Student: The target is a DUF2799 domain-containing protein from Moraxellaceae.

Target sequence: MTMLSFIQTYHPATTSKKMLGLFAVTASMTGCATLGGGLTPTQCQQSNWQTIGYQDGLMGRSQDYIQKHIKQCAKANTVPDQQQWRQGREEGLKRYCTPLRAYQLGREGYDYNDVCPQSMTLDLLKAHDEGYLNYQREQRLNQLWYNTDPF

Starting binder: NEIKKIIVKAIKDLEHLQQKLVKMAKYLMKKLKKKGGKNKKIKKMIKKLRKLIKITERMITDLKVIYFEL

Here is the predicted structure of the unmutated complex.
């Protein structure tokens, strides 16, 4: 059986949008906190700071990111619970600081933040590079196909 | 470790095949241009090559996900 013959019949039976939807559901359940503009006064006053920290850690946010929350929440006369935030961030970083997550970020064209233990850095950067190679190849292929439309 | 080596070999083979498919697609696109864009047989071959290239890219991605899960 040749490689080409196998490729022509290849069909990823379970890699459909349903599997992606599972991952998106878990991410969206806590996602109302931080779209670019910072926390609202209500979020400052009522939020679970461990949950906010977890989201920030999942995004690879640095330890000094709490200063942005402090500044935002001062407007609502509220002080973030920094210890809870740090605890949540460390849990989120456990997911961020994995080769699979680094690969996924590279594949999507995102940078990889330098927030992981130094002992992991080489492996994580190699995984991110592998993903970014996929991203670059897809950009080149998309440009190739776009140029066939003028016919 | 042995599984990872097999996966890396498969990825490299797929990348080489994809490069050949892309070169063939580029050649046919130039040939189609010289014929004023009207050759239906060449258009069908290009469409099939595009589909095969997309399949190889998906296979490479799937293999890399497996690699990083091990």
């Amino acid at each position: 059986m040749t490689m080409l013959s196998f490729i022509q019949t290849y069909h990823p039976a379970t890699t459909s949008k349903k599997m992606l939807g599972l991952f998106a559901v878990t991410a969206s359940m806590t996602g109302c906190a931080t779209l670019g503009g910072g926390l609202t006064p209500t979020q400052c006053q009522q939020s679970n700071w461990q949950t906010i920290g977890y989201q920030d850690g999942l995004m690879g946010r640095s330890q000094d990111y709490i200063q942005k929350h402090i500044k935002q929440c001062a407007k609502a006369n509220t002080v973030p619970d920094q210890q809870q935030w740090r605890q949540g961030r460390e849990e989120g970083l456990k997911r961020y600081c994995t080769p699979l997550r680094a690969y996924q970020l590279g594949r999507e064209g995102y940078d990889y933040n330098d927030v992981c233990p130094q002992s992991m850095t080489l492996d994580l950067l190699k995984a991110h590079d592998e993903g970014y190679l996929n991203y670059q190849r897809e950009q080149r292929l998309n440009q190739l196909w776009y140029n066939t439309d003028p016919f | 470790n042995e599984i990872k080596k097999i996966i890396v070999k498969a990825i490299k083979d797929l990348e080489h095949l994809q490069q050949k498919l892309v070169k063939m697609a580029k050649y046919l696109m130039k040939k189609l241009k010289k014929k004023g864009g009207k050759n239906k047989k060449i258009k069908k071959m290009i469409k099939k090559l595009r589909k095969l290239i997309k399949i190889t890219e998906r296979m490479i991605t799937d293999l890399k996900v497996i690699y990083f899960e091990l």

Tutor: None of these binders has been made or assayed, so every structure and binding effect is a prediction.

Student: The first step makes E15->I and F68->Y. Binder E15 forms a salt bridge with target R137, while F68 sits among target P99, L100, Y103, A127 and E130. What happens?

Tutor: The pair is predicted to diminish binding sharply, and the starting design remains the template, the best so far. No reliable binding pose emerges, so contacts cannot say whether the lost charge or the added hydroxyl is responsible.

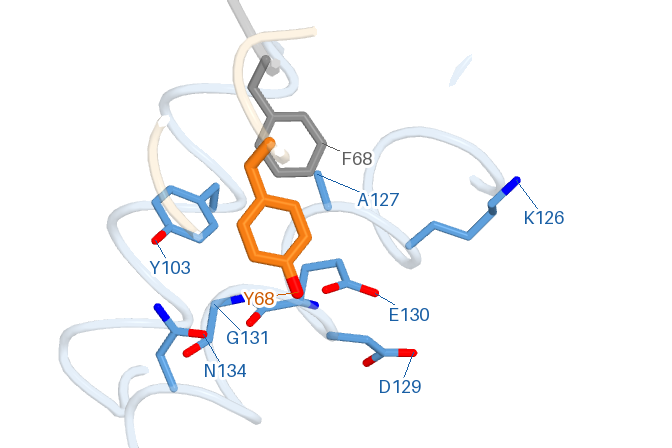
F68->Y, overlaid on the earlier pose near target Y103, A127 and E130, with the old side chain gray, the new one orange and target residues blue. Here and below, any dashes link polar atoms that lie close in one sampled model; only those that persist from model to model count as bonds in the text.

Student: What about V65->A? The valine touches target L100 and Y103.

Tutor: It is predicted to boost binding and becomes the template. Alanine keeps only Y103, while binder L14 reaches target M3 and binder E57 gains a hydrogen bond to target N134. A smaller side chain may let the helix settle more comfortably.

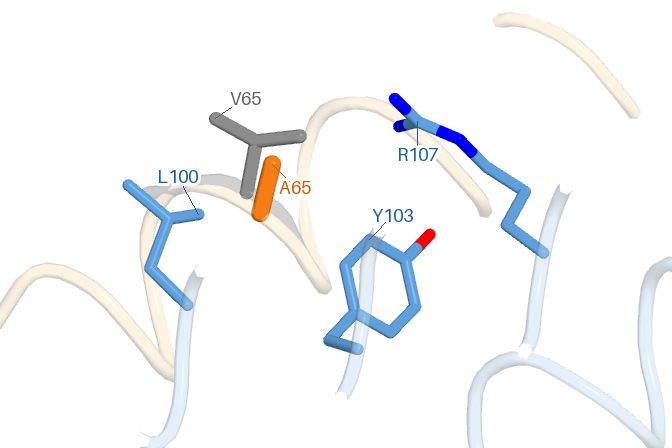
V65->A beside target L100, Y103 and R107.

Student: Next come Q19->D and K54->Y. Neither original residue has a lasting contact with the target.

Tutor: This design is superior by the score, and both edits join the template. D19 forms a salt bridge with target R137, which binder E15 and E57 release. Y54 lies against target L141 and W145 and hydrogen-bonds to W145 and N142, including the latter's backbone. Tyrosine's ring and hydroxyl plausibly suit this partly greasy, partly polar patch, though either edit could supply the gain.

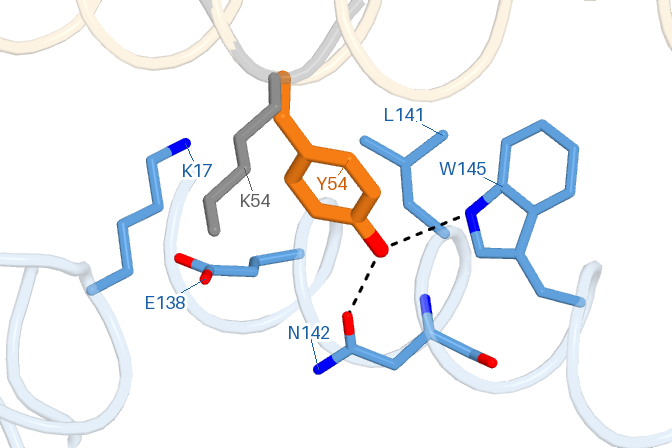
K54->Y among target L141, N142 and W145.

Student: And M29->K with Y54->M? Binder M29 rests on target L144 and W145, and Y54 has the contacts you just described.

Tutor: They are predicted to weaken binding, so the template stands. K29 trades W145 for target T148 and hydrogen-bonds to it and to the L144 backbone. M54 only grazes L141 and W145 and loses the tyrosine's hydrogen bonds. Both edits loosen the hold on W145, which may explain the decline.

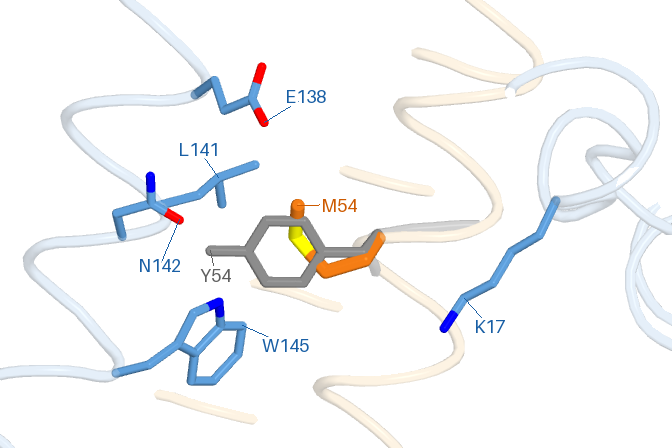
Y54->M near target L141, N142 and W145.

Student: Suppose M29->K comes with T61->V. Binder T61 touches target R107 and N134, hydrogen-bonds to R107, and has a backbone hydrogen bond with target Y103.

Tutor: That combination is inferior by the score and is dropped. Valine has a similar shape but no hydroxyl, and only the R107 hydrogen bond disappears there. K29 bonds to the L144 backbone but gives up methionine's nonpolar contacts. Either loss could matter.

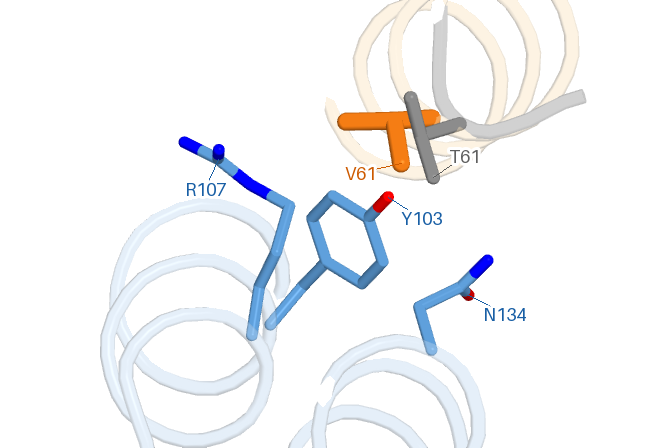
T61->V beside target Y103, R107 and N134.

Student: How do R58->S and F68->L fare? Binder R58 touches target P12 and lies near the like charge of R107. F68 now meets target P99, Y103, A127 and E130.

Tutor: They are predicted to be strongly deleterious and are not kept. Serine removes the close like charges but only brushes target Y10 and P12. Leucine contacts P99, L100 and Y103 without reaching A127 or E130. A broad ring may be needed to span that site, although the serine could share the blame.

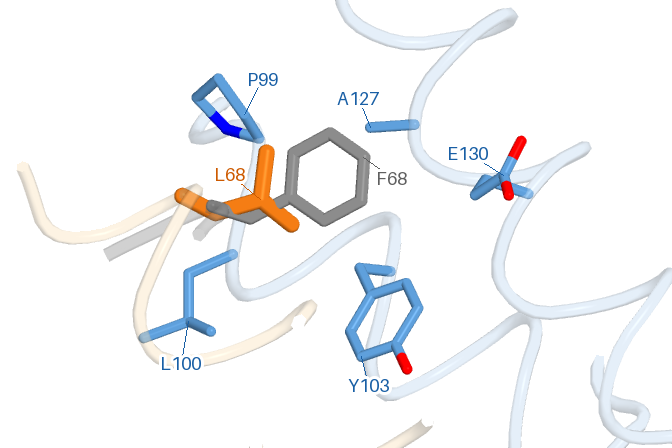
F68->L among target P99, L100, Y103, A127 and E130.

Student: Now M29->K is paired with E57->F, changing the methionine on target L144 and W145 and the glutamate bonded to target N134.

Tutor: This is predicted to diminish binding, leaving the template unchanged. F57 spreads over target N134, R137, E138 and L141, but loses the hydrogen bond, and K29 again misses W145. Extra contact need not help, perhaps because the ring covers mostly polar groups, but the effects are not separated.

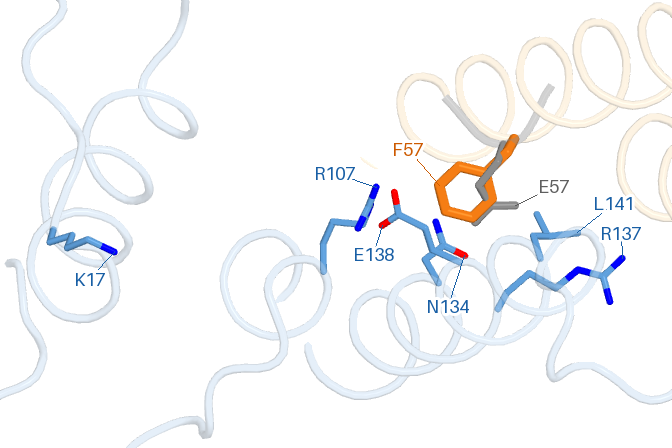
E57->F near target N134, R137, E138 and L141.

Student: What if E57->F accompanies E15->K? In the template, binder E15 has no persistent target contact.

Tutor: The result is far inferior by the score and is discarded. F57 makes the same contacts as before, and K15 finds no partner. Contacts don't explain the size of the drop. Possibly, removing two acids and adding a lysine makes the binder less hospitable to positively charged target R137.

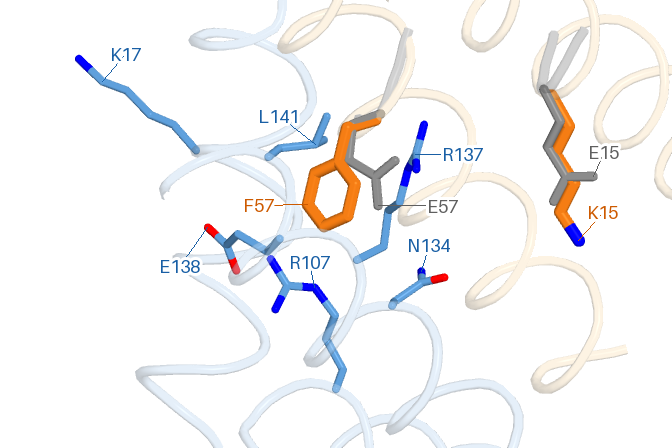
E57->F and E15->K, with target N134, R137, E138 and L141.

Student: Take K64->G alone. The lysine lies along target Y103, E130 and N134, with a salt bridge to E130 and a hydrogen bond to N134.

Tutor: It is predicted to weaken binding greatly, so K64 stays. Glycine retains only a faint touch on Y103, the pose shifts, and binder L14 and T56 lose target I7. The lysine probably anchors this region, and glycine also tends to destabilize helices.

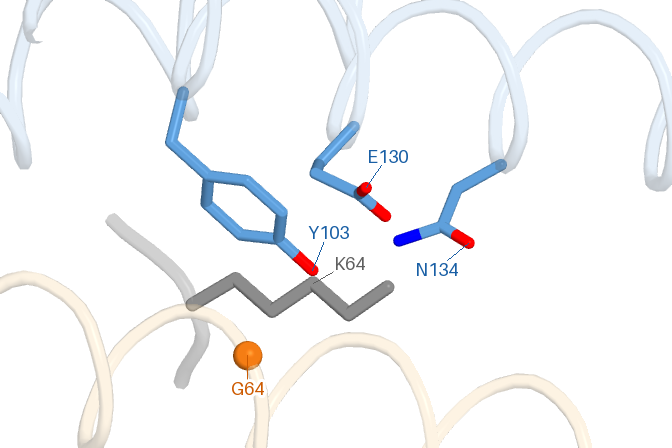
K64->G beside target Y103, E130 and N134.

Student: What of D13->E and E69->L? Binder D13 touches target M3, and E69 touches target L100.

Tutor: Together they are predicted to be neutral, and the template is retained. Each new residue keeps the same partner, suggesting some tolerance at both positions. A greasier neighbor for L100 brings no evident advantage in this pairing.

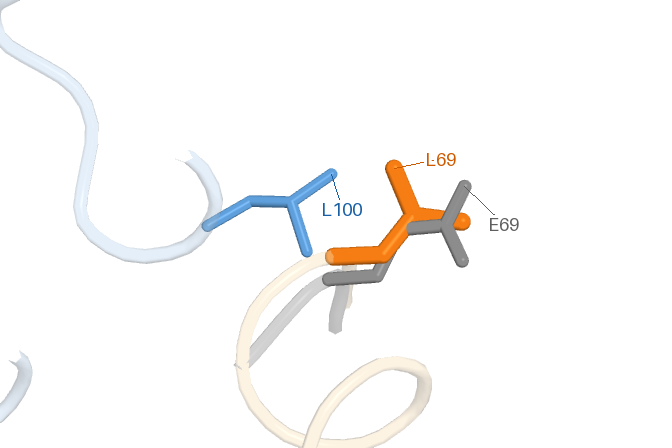
E69->L next to target L100.

Student: Consider D19->L with Y54->L. The aspartate pairs with target R137, and the tyrosine engages target L141, N142 and W145.

Tutor: They are predicted to be deleterious and are set aside. Neither leucine holds a steady contact. Binder E15 and E57 resume their salt bridges with R137, so the missing tyrosine is a plausible cause, though it is not isolated.

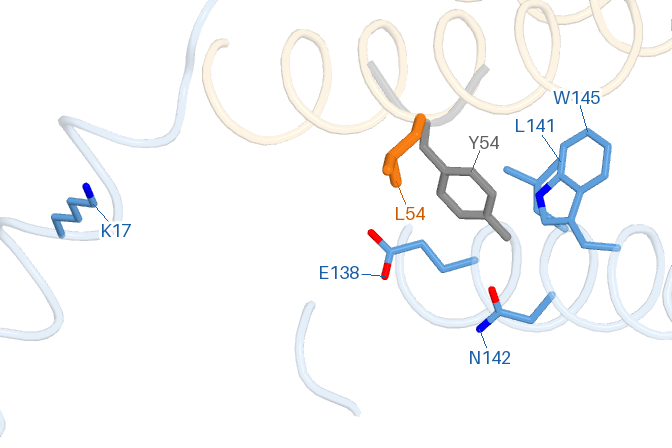
Y54->L near target L141, N142 and W145.

Student: And M29->T by itself, at the methionine resting on target L144 and W145?

Tutor: It is inferior by the score, so methionine remains. Threonine loses both partners and just skims target T148. This position seems to favor a long, nonpolar side chain, which also fits the steps containing the long but charged lysine.

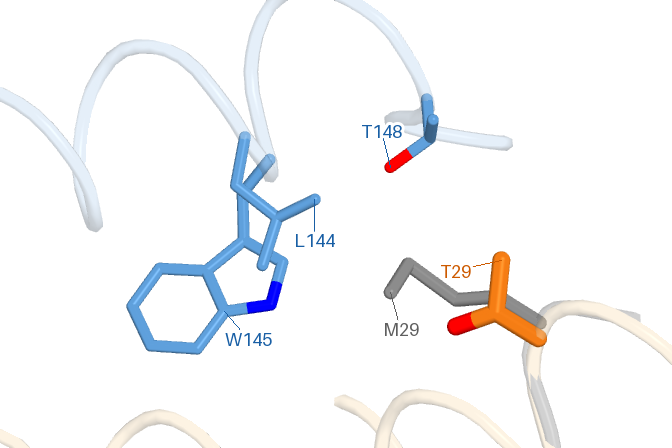
M29->T near target L144, W145 and T148.

Student: How about K64->M, replacing the lysine that meets target Y103, E130 and N134?

Tutor: That is predicted to diminish binding severely and is not adopted. The variant has no dependable pose. Methionine offers similar length without the charged tip, so together with the glycine result, this suggests that lysine's polar bonds matter beyond filling space.

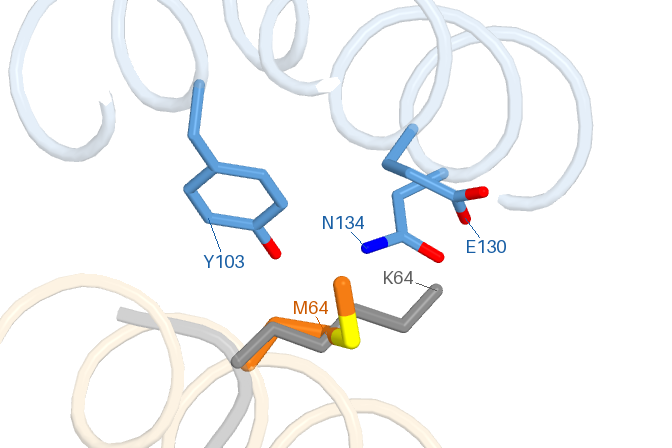
K64->M with target Y103, E130 and N134.

Student: What does R50->Q do? The arginine leans on target W145.

Tutor: It is predicted to leave binding about the same, and the template keeps R50. Glutamine also leans on W145, so that contact apparently needs no positive charge.

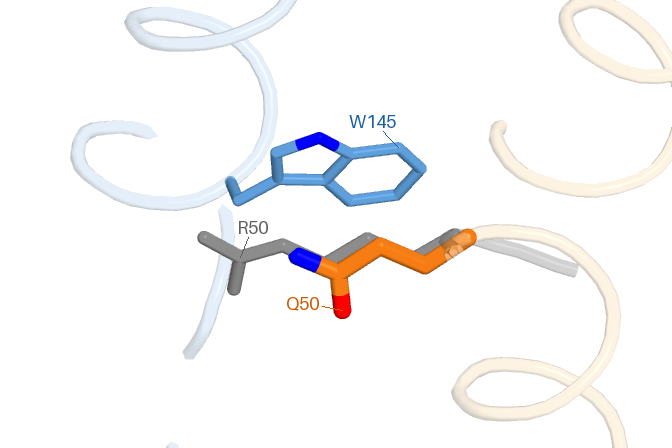
R50->Q against target W145.

Student: Then there are L14->I and I53->A. Binder L14 contacts target M3 and I7, while I53 contacts target L141 and W145.

Tutor: The pair is predicted to weaken binding and is not carried forward. I14 has no stable partner, and A53 hardly reaches L141 or W145. Binder I55 and T56 also lose I7, and Y54 loses its hydrogen bond to W145. Two hydrophobic patches loosen at once, and either could account for the result.

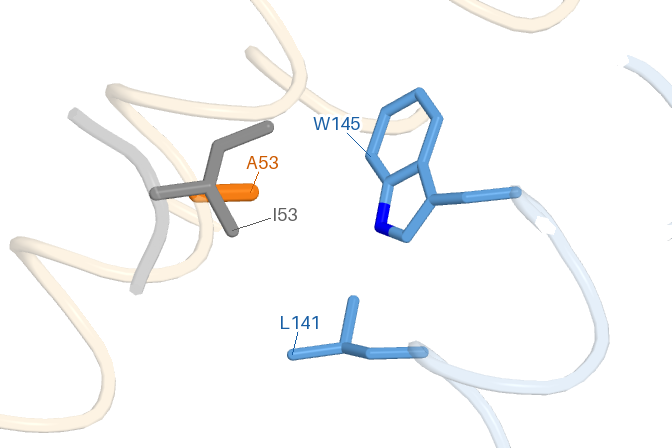
I53->A beside target L141 and W145.

Student: What about A65->L, where the alanine touches target Y103?

Tutor: By the score it is far inferior, so alanine stays. Leucine adds contact with target L100, but binder K64 no longer lies snugly against target E130. Alanine outranks both valine and leucine here, suggesting that bulk interferes with how the helix sits.

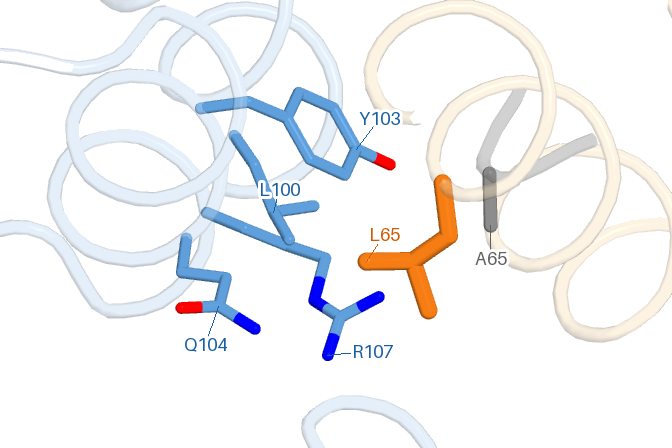
A65->L among target L100, Y103, Q104 and R107.

Student: And E57->L alone, removing the glutamate that hydrogen-bonds to target N134?

Tutor: It is predicted to be neutral, and the template is unchanged. Leucine touches target E138, while binder T61 picks up a hydrogen bond to N134, possibly compensating. The glutamate therefore looks dispensable, and its loss alone is unlikely to explain the phenylalanine steps.

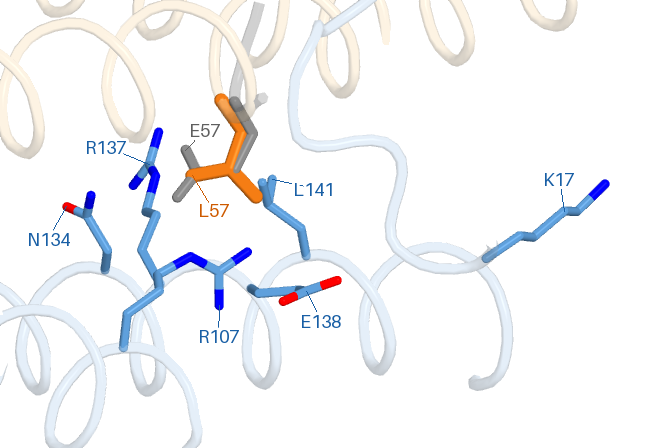
E57->L near target N134, R137 and E138.

Student: Which design comes out best overall?

Tutor: The template carrying V65->A, Q19->D and K54->Y. It is far superior to the start by the score, with a confidently predicted interface.

Final binder: NEIKKIIVKAIKDLEHLQDKLVKMAKYLMKKLKKKGGKNKKIKKMIKKLRKLIYITERMITDLKAIYFEL

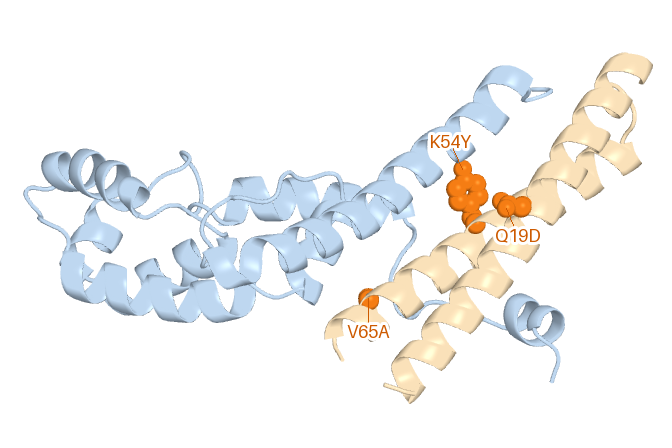
The final complex, with the target pale blue, the binder pale orange and side chains that differ from the start as orange spheres.

Student: So what does this target want from a binder?

Tutor: The single edits give the clearest guidance. The predictions favor lysine at binder 64 for target E130 and N134, a small residue at 65 against target Y103, and a long nonpolar one at 29 for target L144 and W145.

Less certainly, since the edits came in pairs, they favor tyrosine at binder 54 and isoleucine at 53 around target L141 and W145, phenylalanine at 68 between target P99 and A127, threonine at 61 for target R107, leucine at 14 for target M3 and I7, and an acid such as D19 near target R137.

Binder positions 13, 50, 57 and 69 tolerate some change. The predictions argue against removing the charge at 64, adding bulk at 65, shortening the side chains around target W145, or assuming that more hydrophobic contact means stronger binding.